# Side-chain replacements in a minibinder against a Weissella dehydrogenase

The target is 2-desacetyl-2-hydroxyethyl bacteriochlorophyllide A dehydrogenase from Weissella.

Target sequence: MKAAIIKNFGDKTELQVVSDYPAPSINDDQVLVAISATSVNPIDYKARQGLLSGRFQWQFPVVLGWDVAGEIIAIGKNVTDFSIGQRVFARPANDVTGRFGSYAEFMAVDTNQLAKIPDNLTDSEAAAVPLAGETALQMLRALQIGPGKKVLIQAGAGGVGIFAIQLAKLMGAQVATTVSGSNIALVQQLGADIAIDYHKHAIQDTLSDYDAVLDTIGDIDGGMDILSSGGRLITISASLSPEQTQRAQNEAKIIATGWLQPNGQDLQQLADYIANDQLKIIIDSQYPLTTSGIQAAHARIESHHARGKIIINL

Starting binder sequence: MLTPDDVAEFLDLDEYYPNYDYLVDIKEQSFDPENNYYLAIADVVLYEKGGDPPDPDDSHFNFFLPIPKK

A model of the two together, with the target as the first chain:
Amino acid sequence: MKAAIIKNFGDKTELQVVSDYPAPSINDDQVLVAISATSVNPIDYKARQGLLSGRFQWQFPVVLGWDVAGEIIAIGKNVTDFSIGQRVFARPANDVTGRFGSYAEFMAVDTNQLAKIPDNLTDSEAAAVPLAGETALQMLRALQIGPGKKVLIQAGAGGVGIFAIQLAKLMGAQVATTVSGSNIALVQQLGADIAIDYHKHAIQDTLSDYDAVLDTIGDIDGGMDILSSGGRLITISASLSPEQTQRAQNEAKIIATGWLQPNGQDLQQLADYIANDQLKIIIDSQYPLTTSGIQAAHARIESHHARGKIIINL
Amino acid sequence: MLTPDDVAEFLDLDEYYPNYDYLVDIKEQSFDPENNYYLAIADVVLYEKGGDPPDPDDSHFNFFLPIPKK
């Protein structure tokens, strides 16, 4: 099959598309998806760079990618909830070998990670959703977002941020976010009540006594500055230092790190929001699954200037 | 002394994660008598409802919590 592989850790030039990569097999509880689209996430280039080598025991060649959208072409014998020909998407679990990611024509996917693509969504748009959307949903739940809560979402135009703003509004929160000045109109359109240009203002100049912070940028101390006592901060982009945990203790604040757990029911909830026109998809750019295309997509995400999600079309 | 169930209740895990089973692993705890709260460092592992619990080292959240004594 066609797949984008890496044979070593390194820069984006390590990504090479081959045409003769082995296709994955499925077990009794899996489906085989013919991939129409995948997306690029920050974890993809961090993994390419070897920054996650302590977490994974990958054997080269590695196929990256953790977003899949496409059509089921085979089902395992225990699969009852899905059928051949259905359009599906998923945030697939990490393969411990690294050999069968979503930068490929086919992927074996566990049915407990699958959801059905809503009829109003293209496959390219569907590929934008699973990793970033499920991350946003699960982190906002851990922050206990609900009616009357005030939440700061850092980097509101980022891949997670675009979902987190909209989901927090659907949960009934007042939403503040940080963006570059060129993205203020976008995040306001997504439902942000307060949009802060982080080039011009510190968040503590405008915000105080917030219930929650979703930190996507590693500004844990800045996030704590604006929290009330008993307020919650979750970071998805940093580790917590001993100094930060001591500060949280002294100020009676809750701080945590968070990781996405792939979950097909959570993804189906996002699909239902999309089917009801309650959740918008923002696509920054689209690239083909070619050597030059995948390298350009990695260059785009590594620029930190992407506005929404970066799609790879097969 | 806090139990895993006390932490799960404080975090309201059943309300916010109805589609999961979970494990709570309390790494550290102490009691602050002046403020009448426990300080806990707790890992929360989410996994497929009805599935086998994963390795606790694969935690999805690492929390630093002040929990009031009842």

All structures and binding effects described here are computed, and none has been checked by experiment.

## Step 1: p.Phe64Gln

Phe64, in the binder's third strand, rests against target Leu240 and Thr245 and shares a backbone hydrogen bond with Ile255. Variant p.Phe64Gln shows essentially no change in predicted affinity, so the starting design remains the parent sequence.

Glutamine keeps these contacts and also packs against Ile255, while binder Phe61 gains contact with target Ile234. An aromatic ring appears dispensable at position 64.

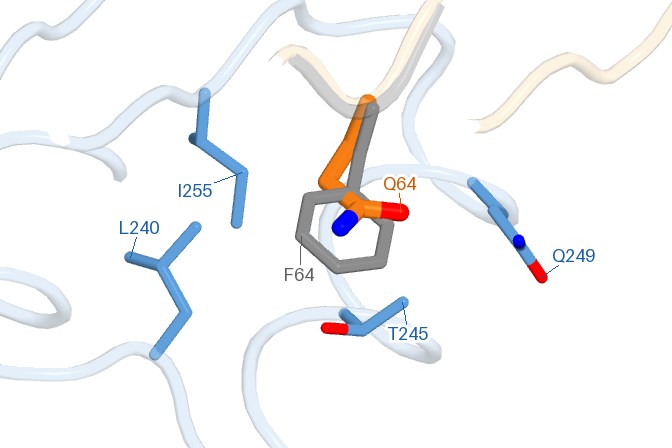
Replacement p.Phe64Gln, with the old side chain in gray, the new one in orange, and target Leu240, Thr245, Gln249 and Ile255 in blue. Throughout, dashed lines are the polar contacts of just the one model drawn; some don't hold up in repeat predictions, and the text doesn't count them.

## Step 2: p.Tyr16Phe

The binder's loop residue Tyr16 lies against target Arg141 and Gln144. The predicted affinity conferred by p.Tyr16Phe roughly equals that of the parent sequence, and tyrosine stays.

Phenylalanine meets the same residues, suggesting that the ring provides the contact and the hydroxyl adds little.

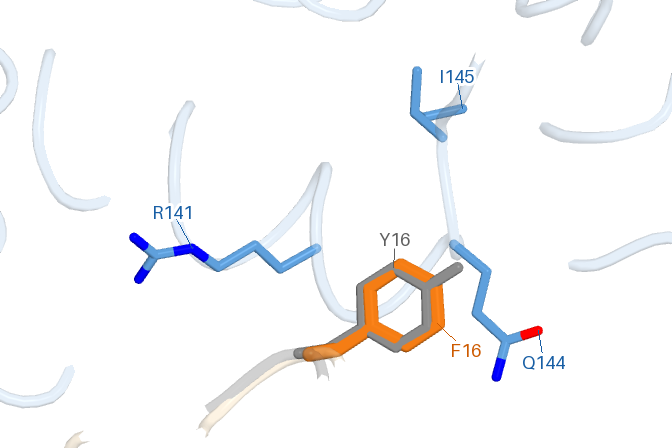
Replacement p.Tyr16Phe beside target Arg141, Gln144 and Ile145.

## Step 3: p.Phe61His

Phe61, in the binder's third strand, sits on target Met139, Ala142 and Gly258. Swapped into the parent sequence, p.Phe61His severely impairs predicted binding and is dropped.

The variant cannot be placed reliably on the target. A likely explanation is that the smaller, more polar histidine ring is poorly suited to burial against this nonpolar patch.

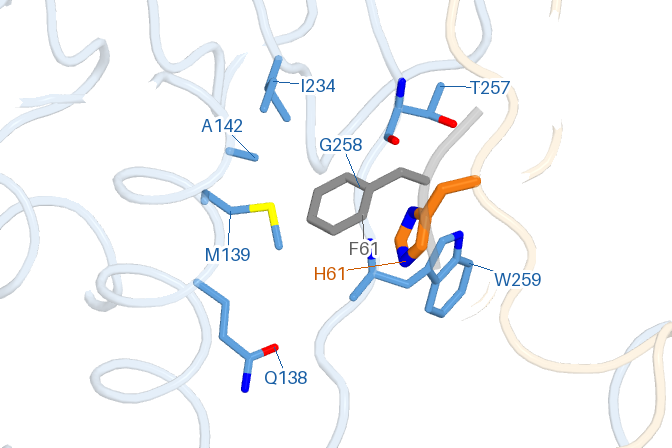
Variant p.Phe61His laid onto the earlier design's pose, near target Met139, Ala142, Ile234 and Gly258.

## Step 4: p.Asn62Leu

Binder Asn62 pairs backbone to backbone with Thr257 in a target strand. When p.Asn62Leu is introduced, modelled binding is greatly weakened, so asparagine is retained.

No dependable bound arrangement emerges. Leucine could in principle form the same backbone hydrogen bond, so that contact alone does not explain the loss.

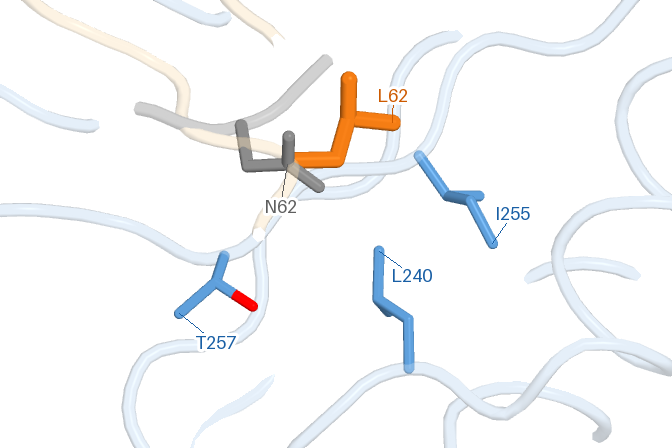
Replacement p.Asn62Leu with target Leu240, Ile255 and Thr257.

## Step 5: p.Leu65Gln

Further along the binder's third strand, Leu65 touches target Ile254. Variant p.Leu65Gln shows a loss in predicted affinity and is set aside.

Its position on the target is uncertain. Leucine against isoleucine is a hydrophobic pairing, which a polar amide probably cannot reproduce.

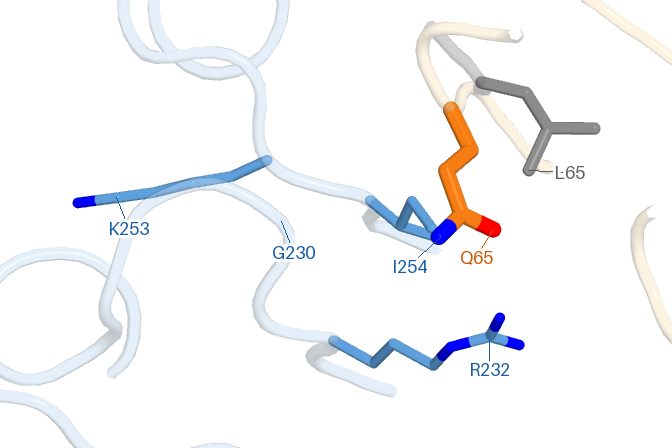
Variant p.Leu65Gln overlaid on the earlier design's pose, near target Arg232, Lys253 and Ile254.

## Step 6: p.Tyr37Arg

Tyr37, in the binder's second strand, only grazes target Gln249. The predicted affinity conferred by p.Tyr37Arg exceeds that of the parent sequence, and the replacement is carried forward.

Arg37 forms a hydrogen bond to the backbone of Gln249. Its long, flexible side chain ends in hydrogen-bond donors, which plausibly turn a marginal contact into a useful one by reaching a backbone carbonyl.

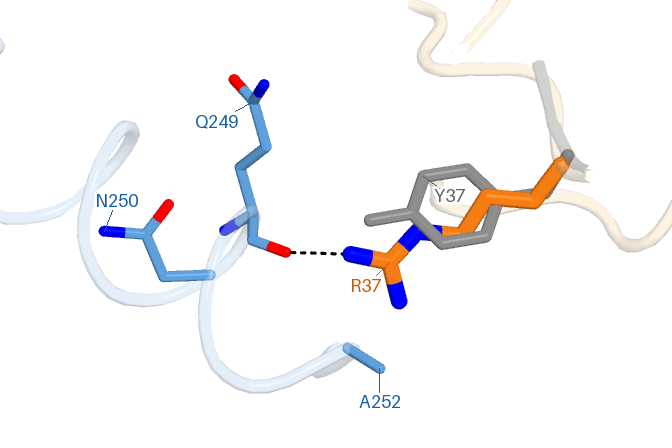
Replacement p.Tyr37Arg beside target Gln249, Asn250 and Ala252.

## Step 7: p.Phe63Trp

Phe63, in the binder's third strand, covers target Ile254 and Ala256. Swapped into the parent sequence, p.Phe63Trp does not appreciably alter predicted binding and is not kept.

Tryptophan holds both contacts and extends to target Ala142 and Ile234, but binder Leu65 loses touch with Ile254. The gain and the loss may cancel.

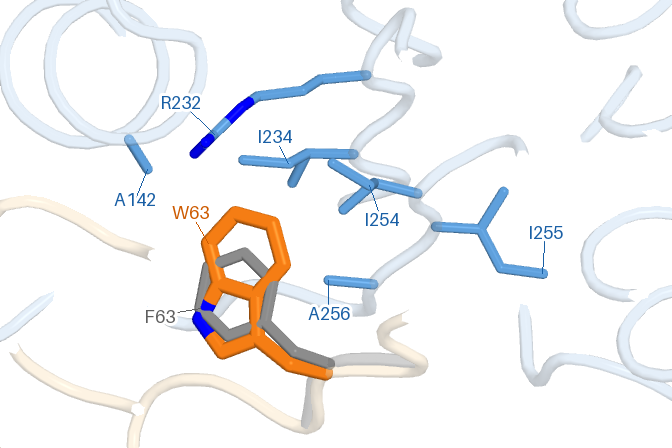
Replacement p.Phe63Trp among target Ala142, Ile234, Ile254 and Ala256.

## Step 8: p.Tyr17Phe

The binder's loop residue Tyr17 leans on Arg141 and Ala142 in a target helix and hydrogen-bonds to the backbone of Gln138 and Ala142. When p.Tyr17Phe is introduced, predicted binding is greatly improved, and Phe17 joins Arg37 in the parent sequence.

The hydrogen bonds disappear, and the ring packs against Gln138, Arg141 and Ala142. Burying a hydroxyl means stripping away its water, and tyrosine's bonds may not have repaid that cost. A modelled hydrogen bond is not necessarily a net benefit.

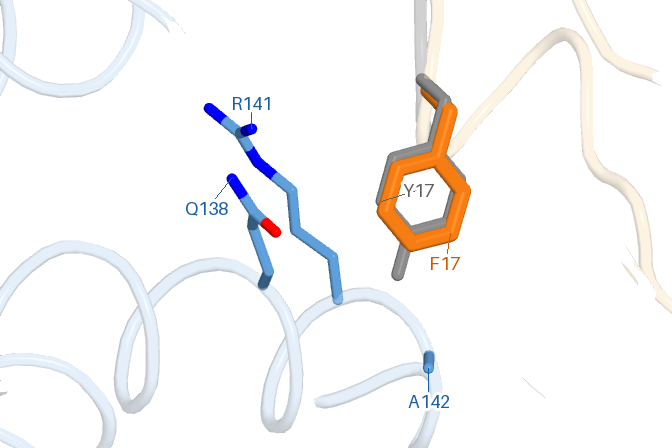
Replacement p.Tyr17Phe against target Gln138, Arg141 and Ala142.

## Step 9: p.His60Phe

His60, in the binder's third strand, pairs with the backbone of target Trp259, hydrogen-bonds to Gln261 and packs against both. Variant p.His60Phe shows about the same computed affinity, so histidine stays.

Only the backbone bond to Trp259 survives. The strand pairing therefore seems to matter more here than histidine's other contacts.

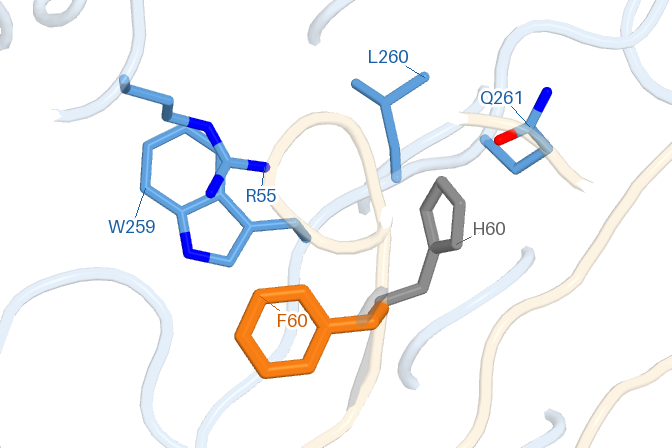
Replacement p.His60Phe with target Arg55, Trp259, Leu260 and Gln261.

## Step 10: p.Phe17Val

Binder Phe17 lies across target Gln138, Arg141 and Ala142. The predicted affinity conferred by p.Phe17Val trails that of the parent sequence by a wide margin, and phenylalanine is retained.

Valine makes no lasting contact with the target. Nearby, binder Asn19 trades its hydrogen bond to target Gln265 for bonds to Asn263 and Asp266, and binder Tyr20 gains one to the backbone of target Gln261. Taken with the tyrosine result, this suggests that position 17 needs the reach of a ring without a polar tip.

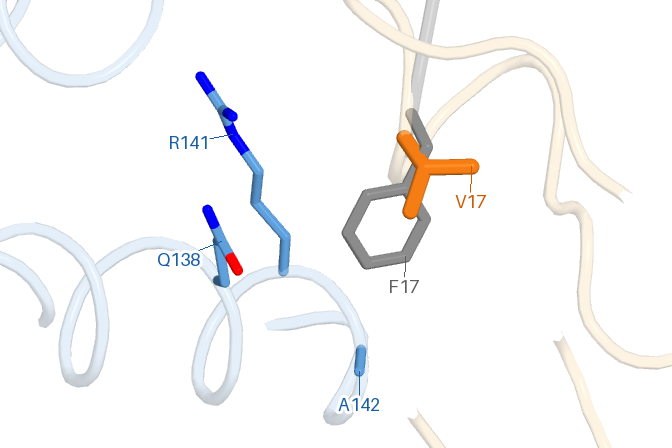
Replacement p.Phe17Val with target Gln138, Arg141 and Ala142.

## Step 11: p.Glu48Asp

Glu48, in a binder loop, touches target Asn112. Swapped into the parent sequence, p.Glu48Asp makes little difference to predicted binding and is not adopted.

The shorter aspartate keeps the contact and adds a hydrogen bond to Asn112. Competition from water may leave that bond with little net value.

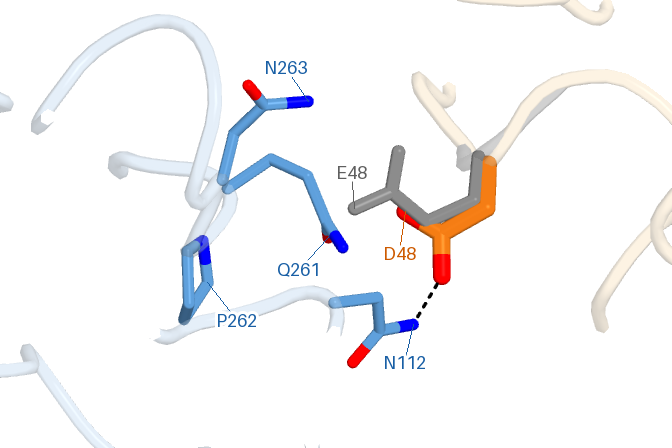
Replacement p.Glu48Asp near target Asn112, Gln261 and Asn263.

## Step 12: p.Glu48Gln

This replacement removes the charge from binder Glu48, beside target Asn112, while preserving its length. When p.Glu48Gln is introduced, modelled binding is left essentially unchanged, and glutamate remains.

Glutamine touches both Asn112 and target Asn263. Judging from this variant and the aspartate one, neither the charge nor the exact length appears critical.

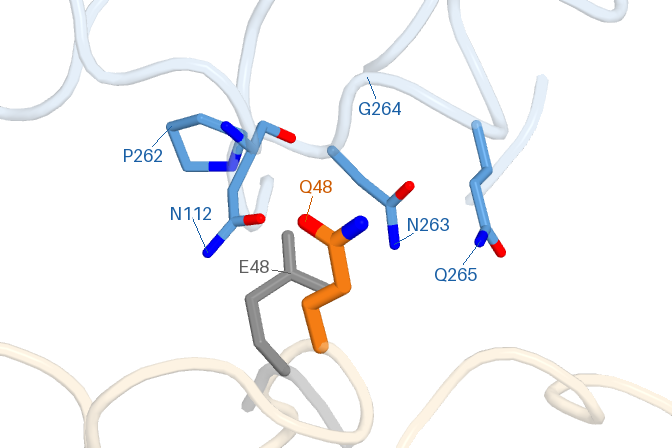
Replacement p.Glu48Gln near target Asn112, Asn263 and Gln265.

## Step 13: p.Leu46Glu

Leu46, in the binder's second strand, rests on target Gln261. Variant p.Leu46Glu shows a large loss in predicted affinity and is discarded.

The modelled complex is too uncertain to assign new contacts. Glutamate may put a charge where the interface shields it from water, or it may unsettle the binder's own strand.

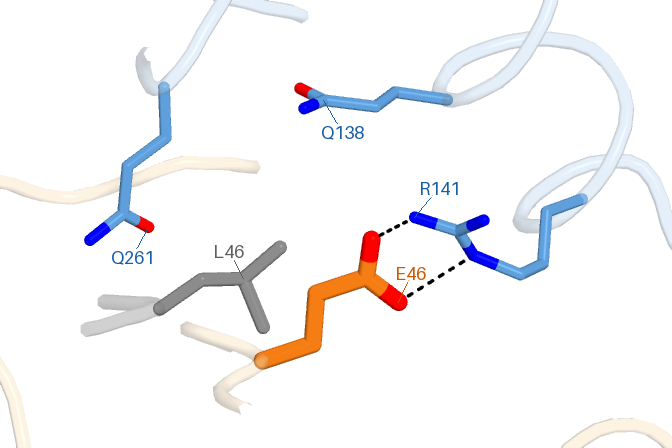
Replacement p.Leu46Glu with target Gln138, Arg141 and Gln261.

## Step 14: p.Phe64Val

In the parent sequence, binder Phe64 contacts target Leu240, Thr245 and Ile255 and pairs with the Ile255 backbone. The affinity expected from p.Phe64Val exceeds that of the parent sequence, so Val64 is carried forward.

Valine gives up Leu240 but keeps the rest, and binder Arg37 gains a hydrogen bond to the backbone of target Asn250. Beta-branched residues favor strand geometry, so valine may steady the pairing in a way that phenylalanine and glutamine do not.

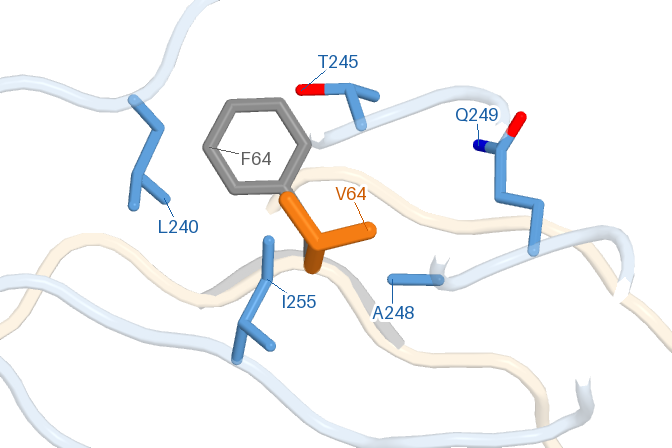
Replacement p.Phe64Val beside target Leu240, Thr245, Ala248 and Ile255.

## Step 15: p.Asp12Asn

The binder's loop residue Asp12 makes only glancing contact with target Gln144. Swapped into the parent sequence, p.Asp12Asn leaves predicted binding much as it was, and aspartate stays.

Asparagine likewise just brushes Gln144. The position is probably too peripheral for its charge to matter much.

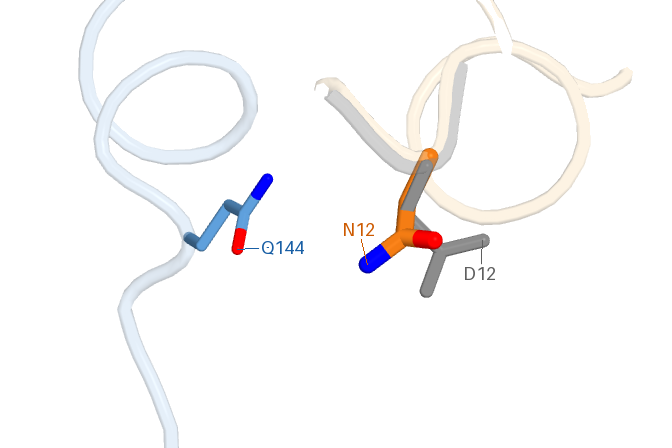
Replacement p.Asp12Asn near target Gln144.

## Step 16: p.Phe63Trp

Binder Phe63 still lies over target Ile254 and Ala256, now in a parent sequence that also carries Phe17 and Val64. When p.Phe63Trp is introduced here, predicted binding is left essentially unchanged, and phenylalanine is kept.

As in step 7, tryptophan adds target Ala142 and Ile234 while binder Leu65 loses its contact with Ile254. The same trade-off seems to hold in both backgrounds.

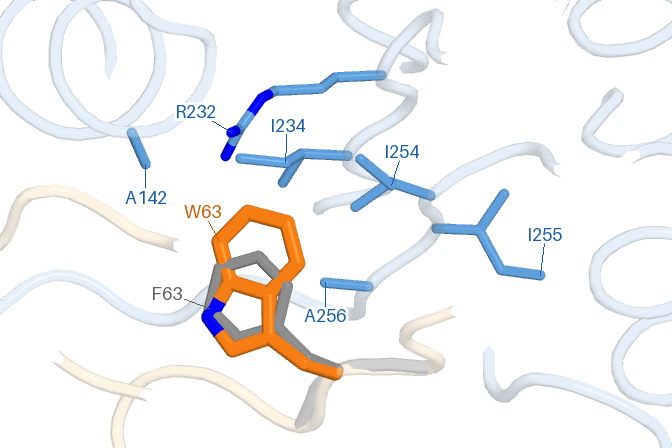
Replacement p.Phe63Trp with target Ala142, Arg232, Ile234, Ile254 and Ala256.

## The resulting design: p.Tyr17Phe + p.Tyr37Arg + p.Phe64Val

The best design of the series combines these replacements. It is predicted to bind far better than the start, and its interface is modelled with confidence.

Final binder sequence: MLTPDDVAEFLDLDEYFPNYDYLVDIKEQSFDPENNRYLAIADVVLYEKGGDPPDPDDSHFNFVLPIPKK

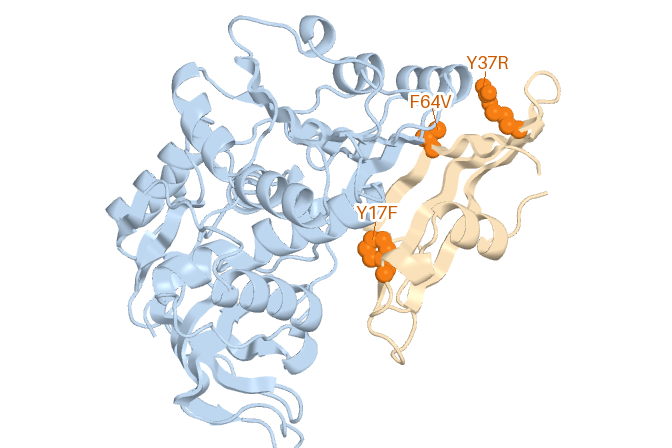
The whole final complex, with the target in pale blue, the binder in pale orange and the side chains that differ from the start as orange spheres.

## What this target wants from a binder

The predictions favor a binder strand that pairs, through the backbone of positions 60, 62 and 64, with target Trp259, Thr257 and Ile255. Along it they prefer valine at 64, asparagine over leucine at 62, and hydrophobic side chains in between: Phe61 against target Met139 and Ala142, a phenylalanine or tryptophan at 63 over target Ile254 and Ala256, and Leu65 against Ile254.

Around that strand, they favor phenylalanine at binder position 17 against the target helix, leucine at 46 beside target Gln261, and arginine at 37 reaching the backbone of target Gln249 and Asn250. Binder Asn19 and Tyr20 supply further hydrogen bonds, though their importance is untested. Positions 12, 16, 48 and 60 tolerate the alternatives tried without a predicted gain.

The replacements to avoid, by these predictions, are those that put polar or charged groups at binder positions 46, 61 or 65, leucine at 62, or either a hydroxyl-bearing ring or a short side chain at 17.